Tuning a Nanobody Against a Rhodovarius Protein

The target is a glyoxalase/bleomycin resistance/dioxygenase family protein from Rhodovarius.

Target sequence: MIGSHITFLYAENPAPCWDFYEGVLGLALARDQGRVRIYAMPGGGYLGVCQARAPRLAPMERQEGSVMLTLVVDDVPAWHARLAAHGPSPVMLSEAFRIEHFFLQDPAGHVVEVQRFLEPLP

Starting nanobody, numbered sequentially along the chain: EVQLVESGGGLVQPGGSLRLSCAASGGTSSINIMGWFRQAPGKEREFVAAIIWRDGSTAYADSVKGRFTISADNSKNTAYLQMNSLKPEDTAVYYCAKWRLGNKKDWGQGTLVTVSS

Structure prediction before any mutation:
């Protein structure tokens, strides 16, 4: 049985991201391994933010990334206001996908989606 | 570099309709959000509408909700703003925008819409 999951994000300079996920988003630090910090998600699972290692990958634009972190919240407009300094997109509604959401970038350029489902996931 | 070219502005009577177009070129992003802002004389530029290409999610300013519809045609890389039931207070230069997350947008040059009898 798969018991949990950890998603790792990588940044050349992770400290601004650590400040963002810990300080701005308020995620609980579960483990600090020096070059890696792992945060507990309130609903289960973990998010890790790791310093990129050598051989160093070339920087890539996170807007084109194949992976996107989606944070599920209960009050999307309130989070949008809270994150105003981080250049979020407008709050948008998709009736087809039954979500209310917006997007922003973390300090390393990872695209982050903040959303709620109009119908809770089972 | 992204380039945005607006068209479709003009003079129309109150109650009339116009459709604005914004053709986009360049730019690469996993999130393609385009939209419209407007600026009336002596006022700040204000948000009008936005759409995400990927899933058709939309947002509208309260002042235009129910009267304006934003849409997208991926095959032409073009966003459209259908403006119905136009009022004199809709008179403004309308700017197409593409969001570049992180407090940046690419802007078009603007197209003038005048609603006057």
């Amino acid at each position: 049985m798969i018991g949990s999951h950890i998603t790792f994000l990588y940044a050349e300079n992770p400290a601004p991201c650590w400040d963002f996920y810990e300080g701005v988003l308020g995620l609980a630090l579960a483990r600090d391994q020096g070059r890696v910090r792992i945060y507990a998600m309130p609903g289960g699972g973990y998010l890790g933010v790791c310093q990129a290692r050598a051989p160093r990958l070339a920087p890539m634009e996170r807007q084109e990334g194949s992976v996107m972190l989606t944070l599920v919240v209960d009050d999307v407009p309130a989070w949008h206001a809270r994150l105003a300094a981080h250049g979020p997109s407008p709050v948008m509604l998709s009736e087809a996908f039954r979500i209310e959401h917006f997007f922003l970038q973390d300090p390393a350029g990872h695209v982050v989606e903040v959303q709620r489902f109009l119908e809770p996931l089972p | 570099e992204v380039q945005l070219v607006e068209s479709g502005g003009g003079l129309v009577q109150p109650g009339g309709s116009l459709r604005l177009s914004c053709a986009a070129s360049g730019g690469t992003s996993s999130i393609n959000i385009m939209g419209w802002f407007r600026q009336a004389p002596g006022k700040e530029r204000e948000f009008v509408a936005a759409i995400i290409w990927r899933d058709g999610s939309t947002a509208y300013a309260d002042s235009v909700k129910g009267r304006f519809t934003i849409s997208a045609d991926n095959s032409k890389n073009t966003a459209y703003l259908q403006m119905n039931s136009l009022k004199p207070e809709d008179t403004a230069v309308y700017y197409c925008a593409k969001w570049r997350l992180g407090n940046k947008k690419d802007w078009g040059q603007g197209t003038l819409v005048t609603v006057s009898s």

Every structure and binding outcome here is a computed prediction, not a measurement.

Step 1. Problem: How would binding shift if the binder took on T28I and A59M? Solution: It is predicted to weaken sharply, so the starting design remains the current lead. T28, in CDR1, has no steady contact, while A59, in CDR2, rests against target M92. Methionine may crowd that spot, but the variant has no reliable pose, and neither mutation is tested alone.

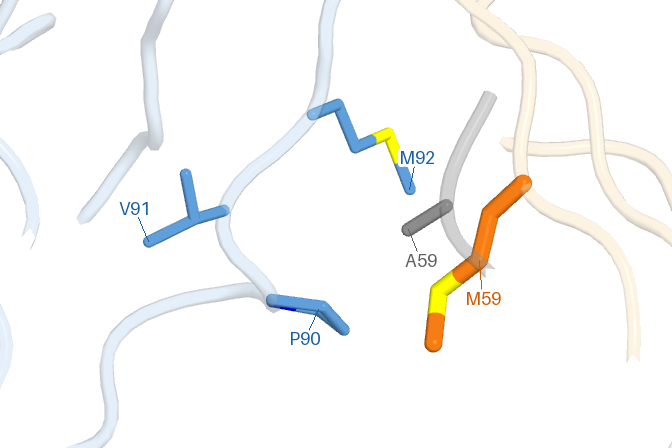
A59M near target P90, V91 and M92, with the old side chain gray, the new one orange and target residues blue. Dashes in these pictures mark polar contacts in a single prediction; the text goes by what most predictions agree on, which may be fewer bonds.

Step 2. Problem: Where does the S29P and S30I variant land relative to the current lead? Solution: On par in predicted binding, so the lead stands. In CDR1, position 29 only grazes the target, at E64 before and E61 after. Position 30 trades target E64 for V111, a natural hydrophobic partner for isoleucine, yet the pair brings no net benefit.

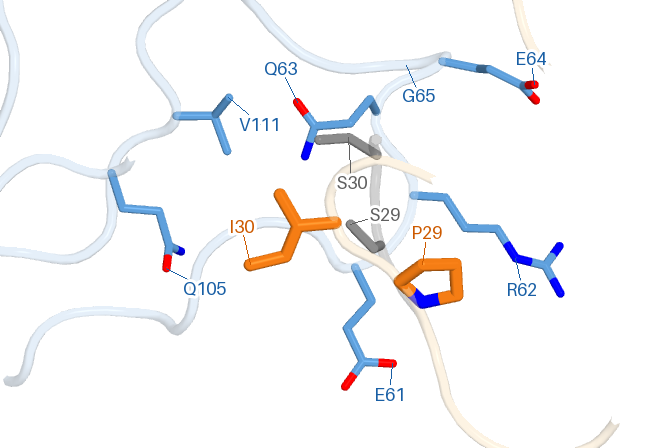
S29P and S30I near target E61, E64 and V111.

Step 3. Problem: Is the effect of R54T on affinity enhancing, neutral or detrimental? Solution: Neutral, by prediction, and it is not kept. The CDR2 arginine only brushes target M68, F103 and E113, and the shorter threonine makes no steady contact. Binder L101 also loses target S89. These contacts seem to contribute little.

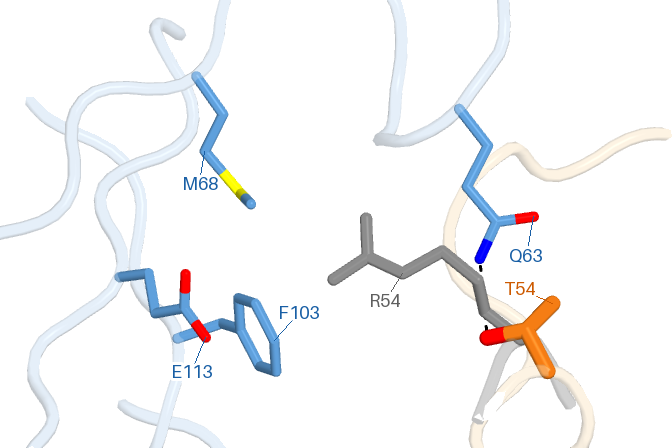
R54T near target M68, F103 and E113.

Step 4. Problem: Say we engineer T58M and G102Y into the binder. Gain, loss or no real change? Solution: No real change is predicted, and the lead stays. Position 58 keeps its hydrogen bond to target L93, which joins two backbones and needs no particular side chain. In CDR3, position 102 swaps a backbone bond with target G87 for one to Q105. Binder I33 replaces A50 against target M92, and binder L101 exchanges target S89 and F103 for E61. The gains and losses may cancel.

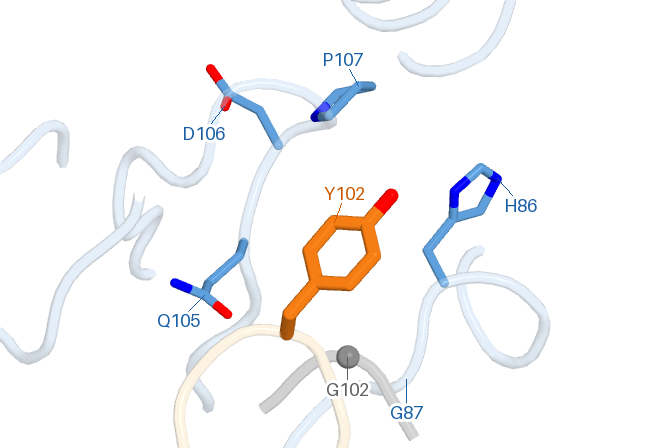
G102Y near target H86, G87 and Q105.

Step 5. Problem: What happens to binding with S29Q and S57Q? Solution: It would likely weaken greatly, and both are dropped. S29 hardly reaches target E64, whereas S57, in CDR2, nestles against target M92 and S94 and hydrogen-bonds to H101. That makes position 57 the likelier cause, though no trustworthy pose emerges to show it.

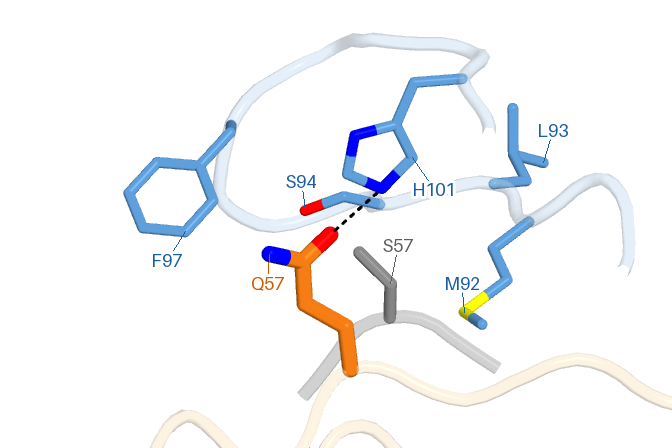
S57Q near target M92, S94 and H101.

Step 6. Problem: Where does a variant with S57M and T58F fall against the current lead? Solution: Far below it in predicted binding, with no dependable pose. Methionine is longer than serine and lacks its hydroxyl, so it may fit poorly by target H101. Phenylalanine adds bulk beside the backbone bond to target L93. Either could be responsible, and neither is kept.

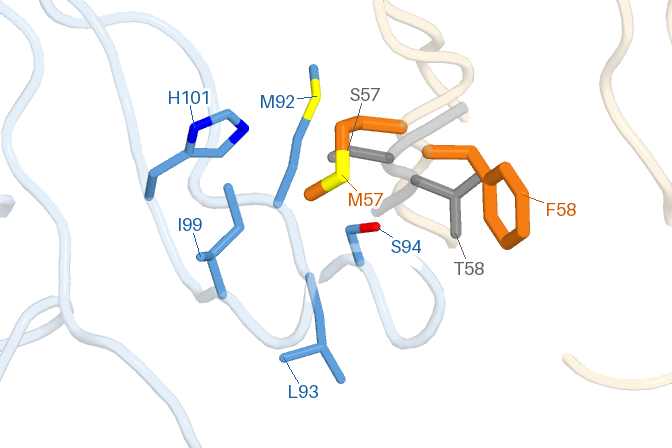
S57M and T58F near target M92, L93, S94 and H101.

Step 7. Problem: How would you classify S30I alone: enhancing, neutral or detrimental? Solution: Predicted neutral, leaving the lead unchanged. Isoleucine leaves target E64 for M60, E61 and V111, while binder A50 loses target M92. As in step 2, new hydrophobic contact here does not translate into an advantage.

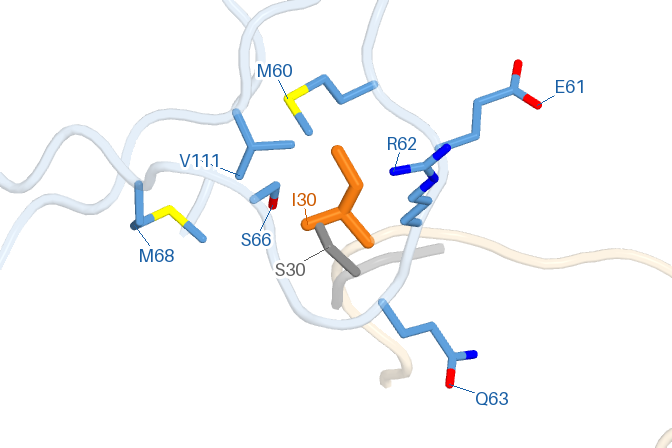
S30I near target M60, E61 and V111.

Step 8. Problem: Suppose we introduce W53F. Gain, loss or no real change? Solution: A predicted gain, and this becomes the current lead. Neither ring at this CDR2 position touches the target steadily, so contacts do not explain the result. The smaller ring may help the loop settle.

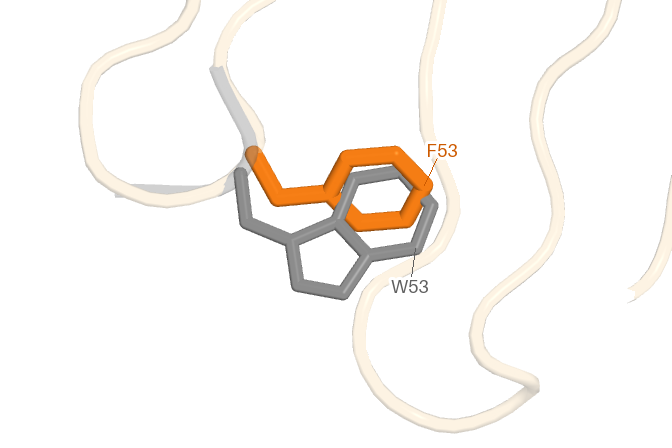
W53F, with no target residue close enough to draw.

Step 9. Problem: How would binding respond to N103Y? Solution: It would probably not shift, so the lead keeps W53F alone. This CDR3 asparagine lies against target G87, and tyrosine lies against neighboring H86 instead. One contact with this target loop appears about as useful as the other.

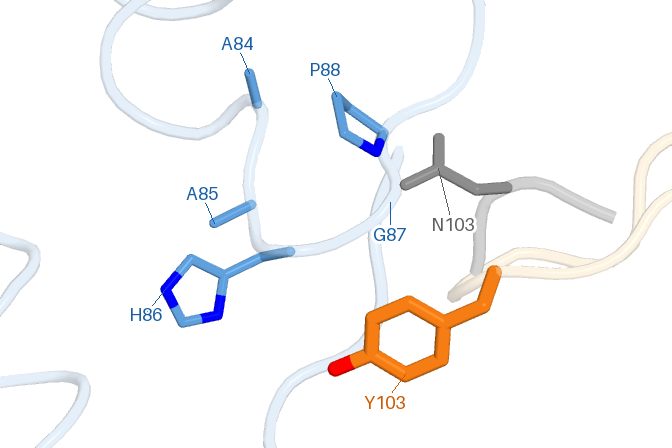
N103Y near target H86 and G87.

Step 10. Problem: Where do I31T and N32S place the binder relative to the current lead? Solution: Below it in predicted binding, and they are discarded. In CDR1, I31 presses on target F103, while the smaller, polar threonine only skims target Q63 and M68. Position 32 has no steady contact either way. Binder L101 loses target S89 and F103, and binder G102 loses its bond to target G87. Binder R54 gains a salt bridge to target E113, but lost hydrophobic cover on F103 may outweigh it.

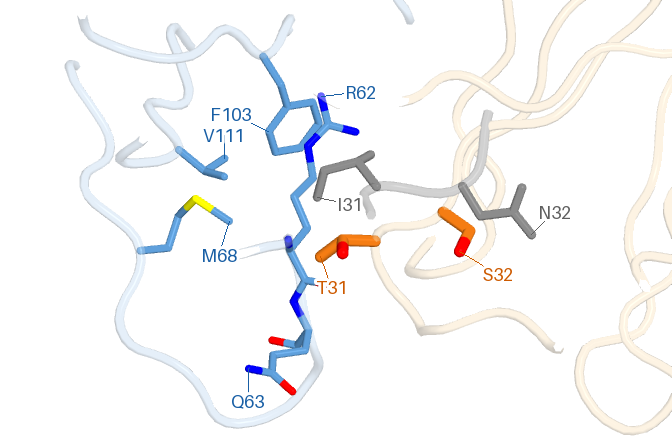
I31T and N32S near target Q63, M68 and F103.

Step 11. Problem: Are I52L and W99F together enhancing, neutral or detrimental? Solution: Enhancing, by prediction, and both join the current lead. Position 52, in CDR2, still contacts target M92 and F103, and position 99, in CDR3, still sits on target P90. Binder I33 takes over from A50 at target M92, and binder R54 forms a salt bridge with target E113. The reshaped hydrophobic side chains may fit better, though their separate effects are unknown.

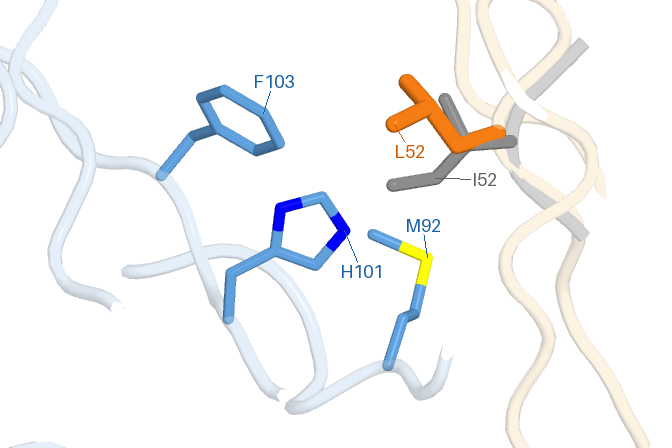
I52L near target M92, H101 and F103.

Step 12. Problem: Say we add R100W and N103G. Gain, loss or no real change? Solution: A gain is predicted, and both carry forward. In CDR3, position 100 has no steady contact before or after, and binder L101 loses target S89. Position 103 goes from resting against target G87 to a backbone hydrogen bond with it. Glycine's flexibility may allow that approach, but an indirect contribution from W100 is also possible.

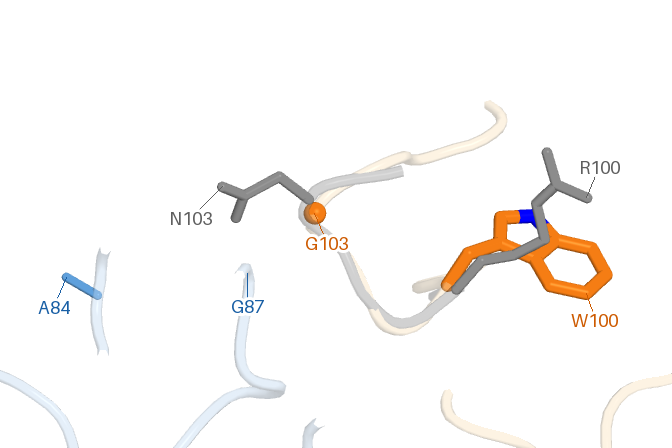
R100W and N103G near target A84 and G87.

Step 13. Problem: How would binding shift with G103W? Solution: It would likely weaken, so glycine stays. Tryptophan leans on target A84 and G87 but gives up the backbone bond. Asparagine and tyrosine also lack that bond, suggesting that close backbone approach is worth more here than side-chain packing.

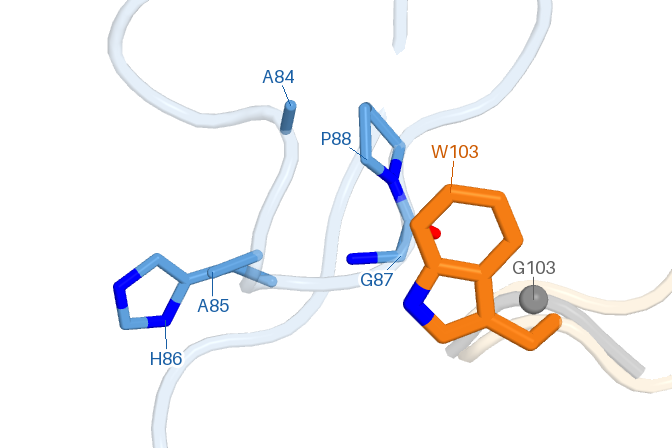
G103W near target A84, H86 and G87.

Step 14. Problem: Where does S57Q by itself land against the current lead? Solution: Far below it in predicted binding, so serine stays. Glutamine still touches target M92, S94 and H101 and still hydrogen-bonds to H101, so the contacts do not account for the drop. Taken with steps 5 and 6, this suggests a site too snug for a long side chain.

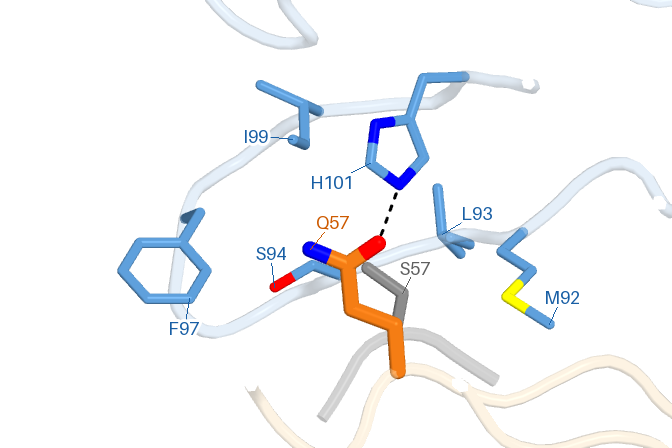
S57Q near target M92, S94 and H101.

Step 15. Problem: Would you call I33W with F99L enhancing, neutral or detrimental? Solution: Strongly detrimental in the prediction, and the lead stands. The bulky CDR1 tryptophan leaves target M92 for S89 and P90, while L99 loses the contact phenylalanine makes with P90. Binder G102 and G103 both lose their bonds to target G87. New hydrogen bonds from binder S30 and D55, to target G65 and S94 respectively, do not compensate. The pair may push CDR3 out of place.

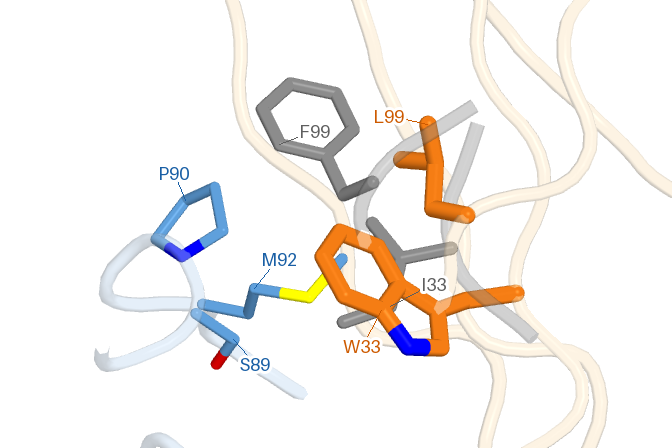
I33W and F99L near target S89, P90 and M92.

Step 16. Problem: Suppose the binder takes on S30F. Gain, loss or no real change? Solution: No real change is expected, and it is not kept. In the current lead, S30 touches target R62 and Q63 and hydrogen-bonds to the R62 backbone. Phenylalanine rests on target E64 and M68 instead, apparently an even trade.

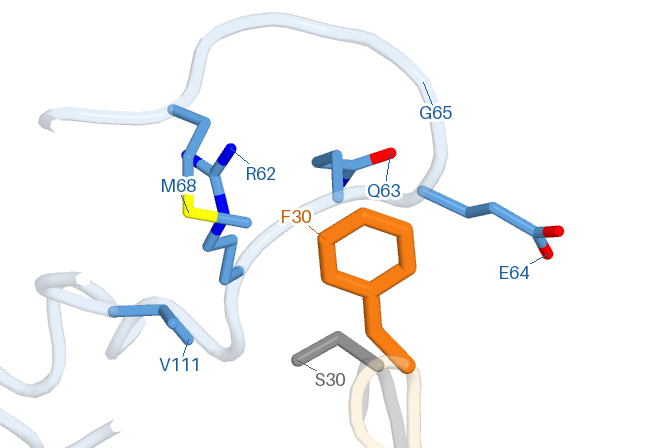
S30F near target R62, Q63, E64 and M68.

The best design comes from step 12 and carries I52L, W53F, W99F, R100W and N103G. It has a confidently modelled interface and is predicted to bind far better than the start.

Final sequence: EVQLVESGGGLVQPGGSLRLSCAASGGTSSINIMGWFRQAPGKEREFVAAILFRDGSTAYADSVKGRFTISADNSKNTAYLQMNSLKPEDTAVYYCAKFWLGGKKDWGQGTLVTVSS

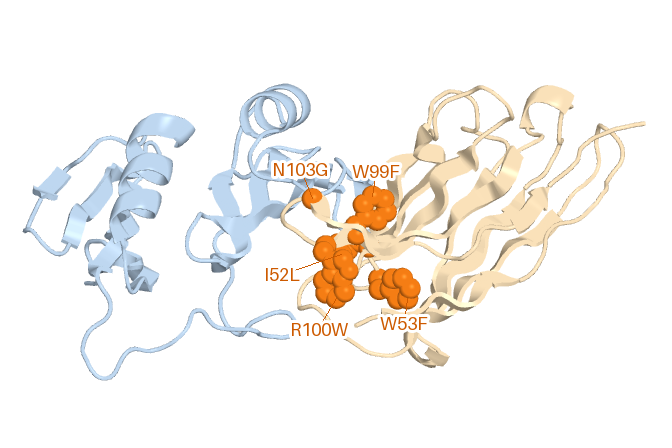
The final complex, with the target pale blue, the binder pale orange and side chains that differ from the start as orange spheres.

For this target, the predictions favor hydrophobic cover over its M92 and F103, supplied mainly by binder I31, I33, L52, A59 and L101, with an aromatic ring at binder position 99 on target P90. They favor a small serine at binder position 57, hydrogen-bonded to target H101, and backbone bonds from binder T58 to target L93 and from binder G102 and G103 to target G87. Binder F53 and W100 belong to the best design without steady contacts of their own, while position 30 tolerates polar and hydrophobic side chains alike.

The predictions argue most clearly against glutamine at binder position 57 and tryptophan at 103. On the weaker evidence of paired mutations, they also disfavor a small polar residue at 31, extra bulk at 33 or 59, and losing the ring at 99.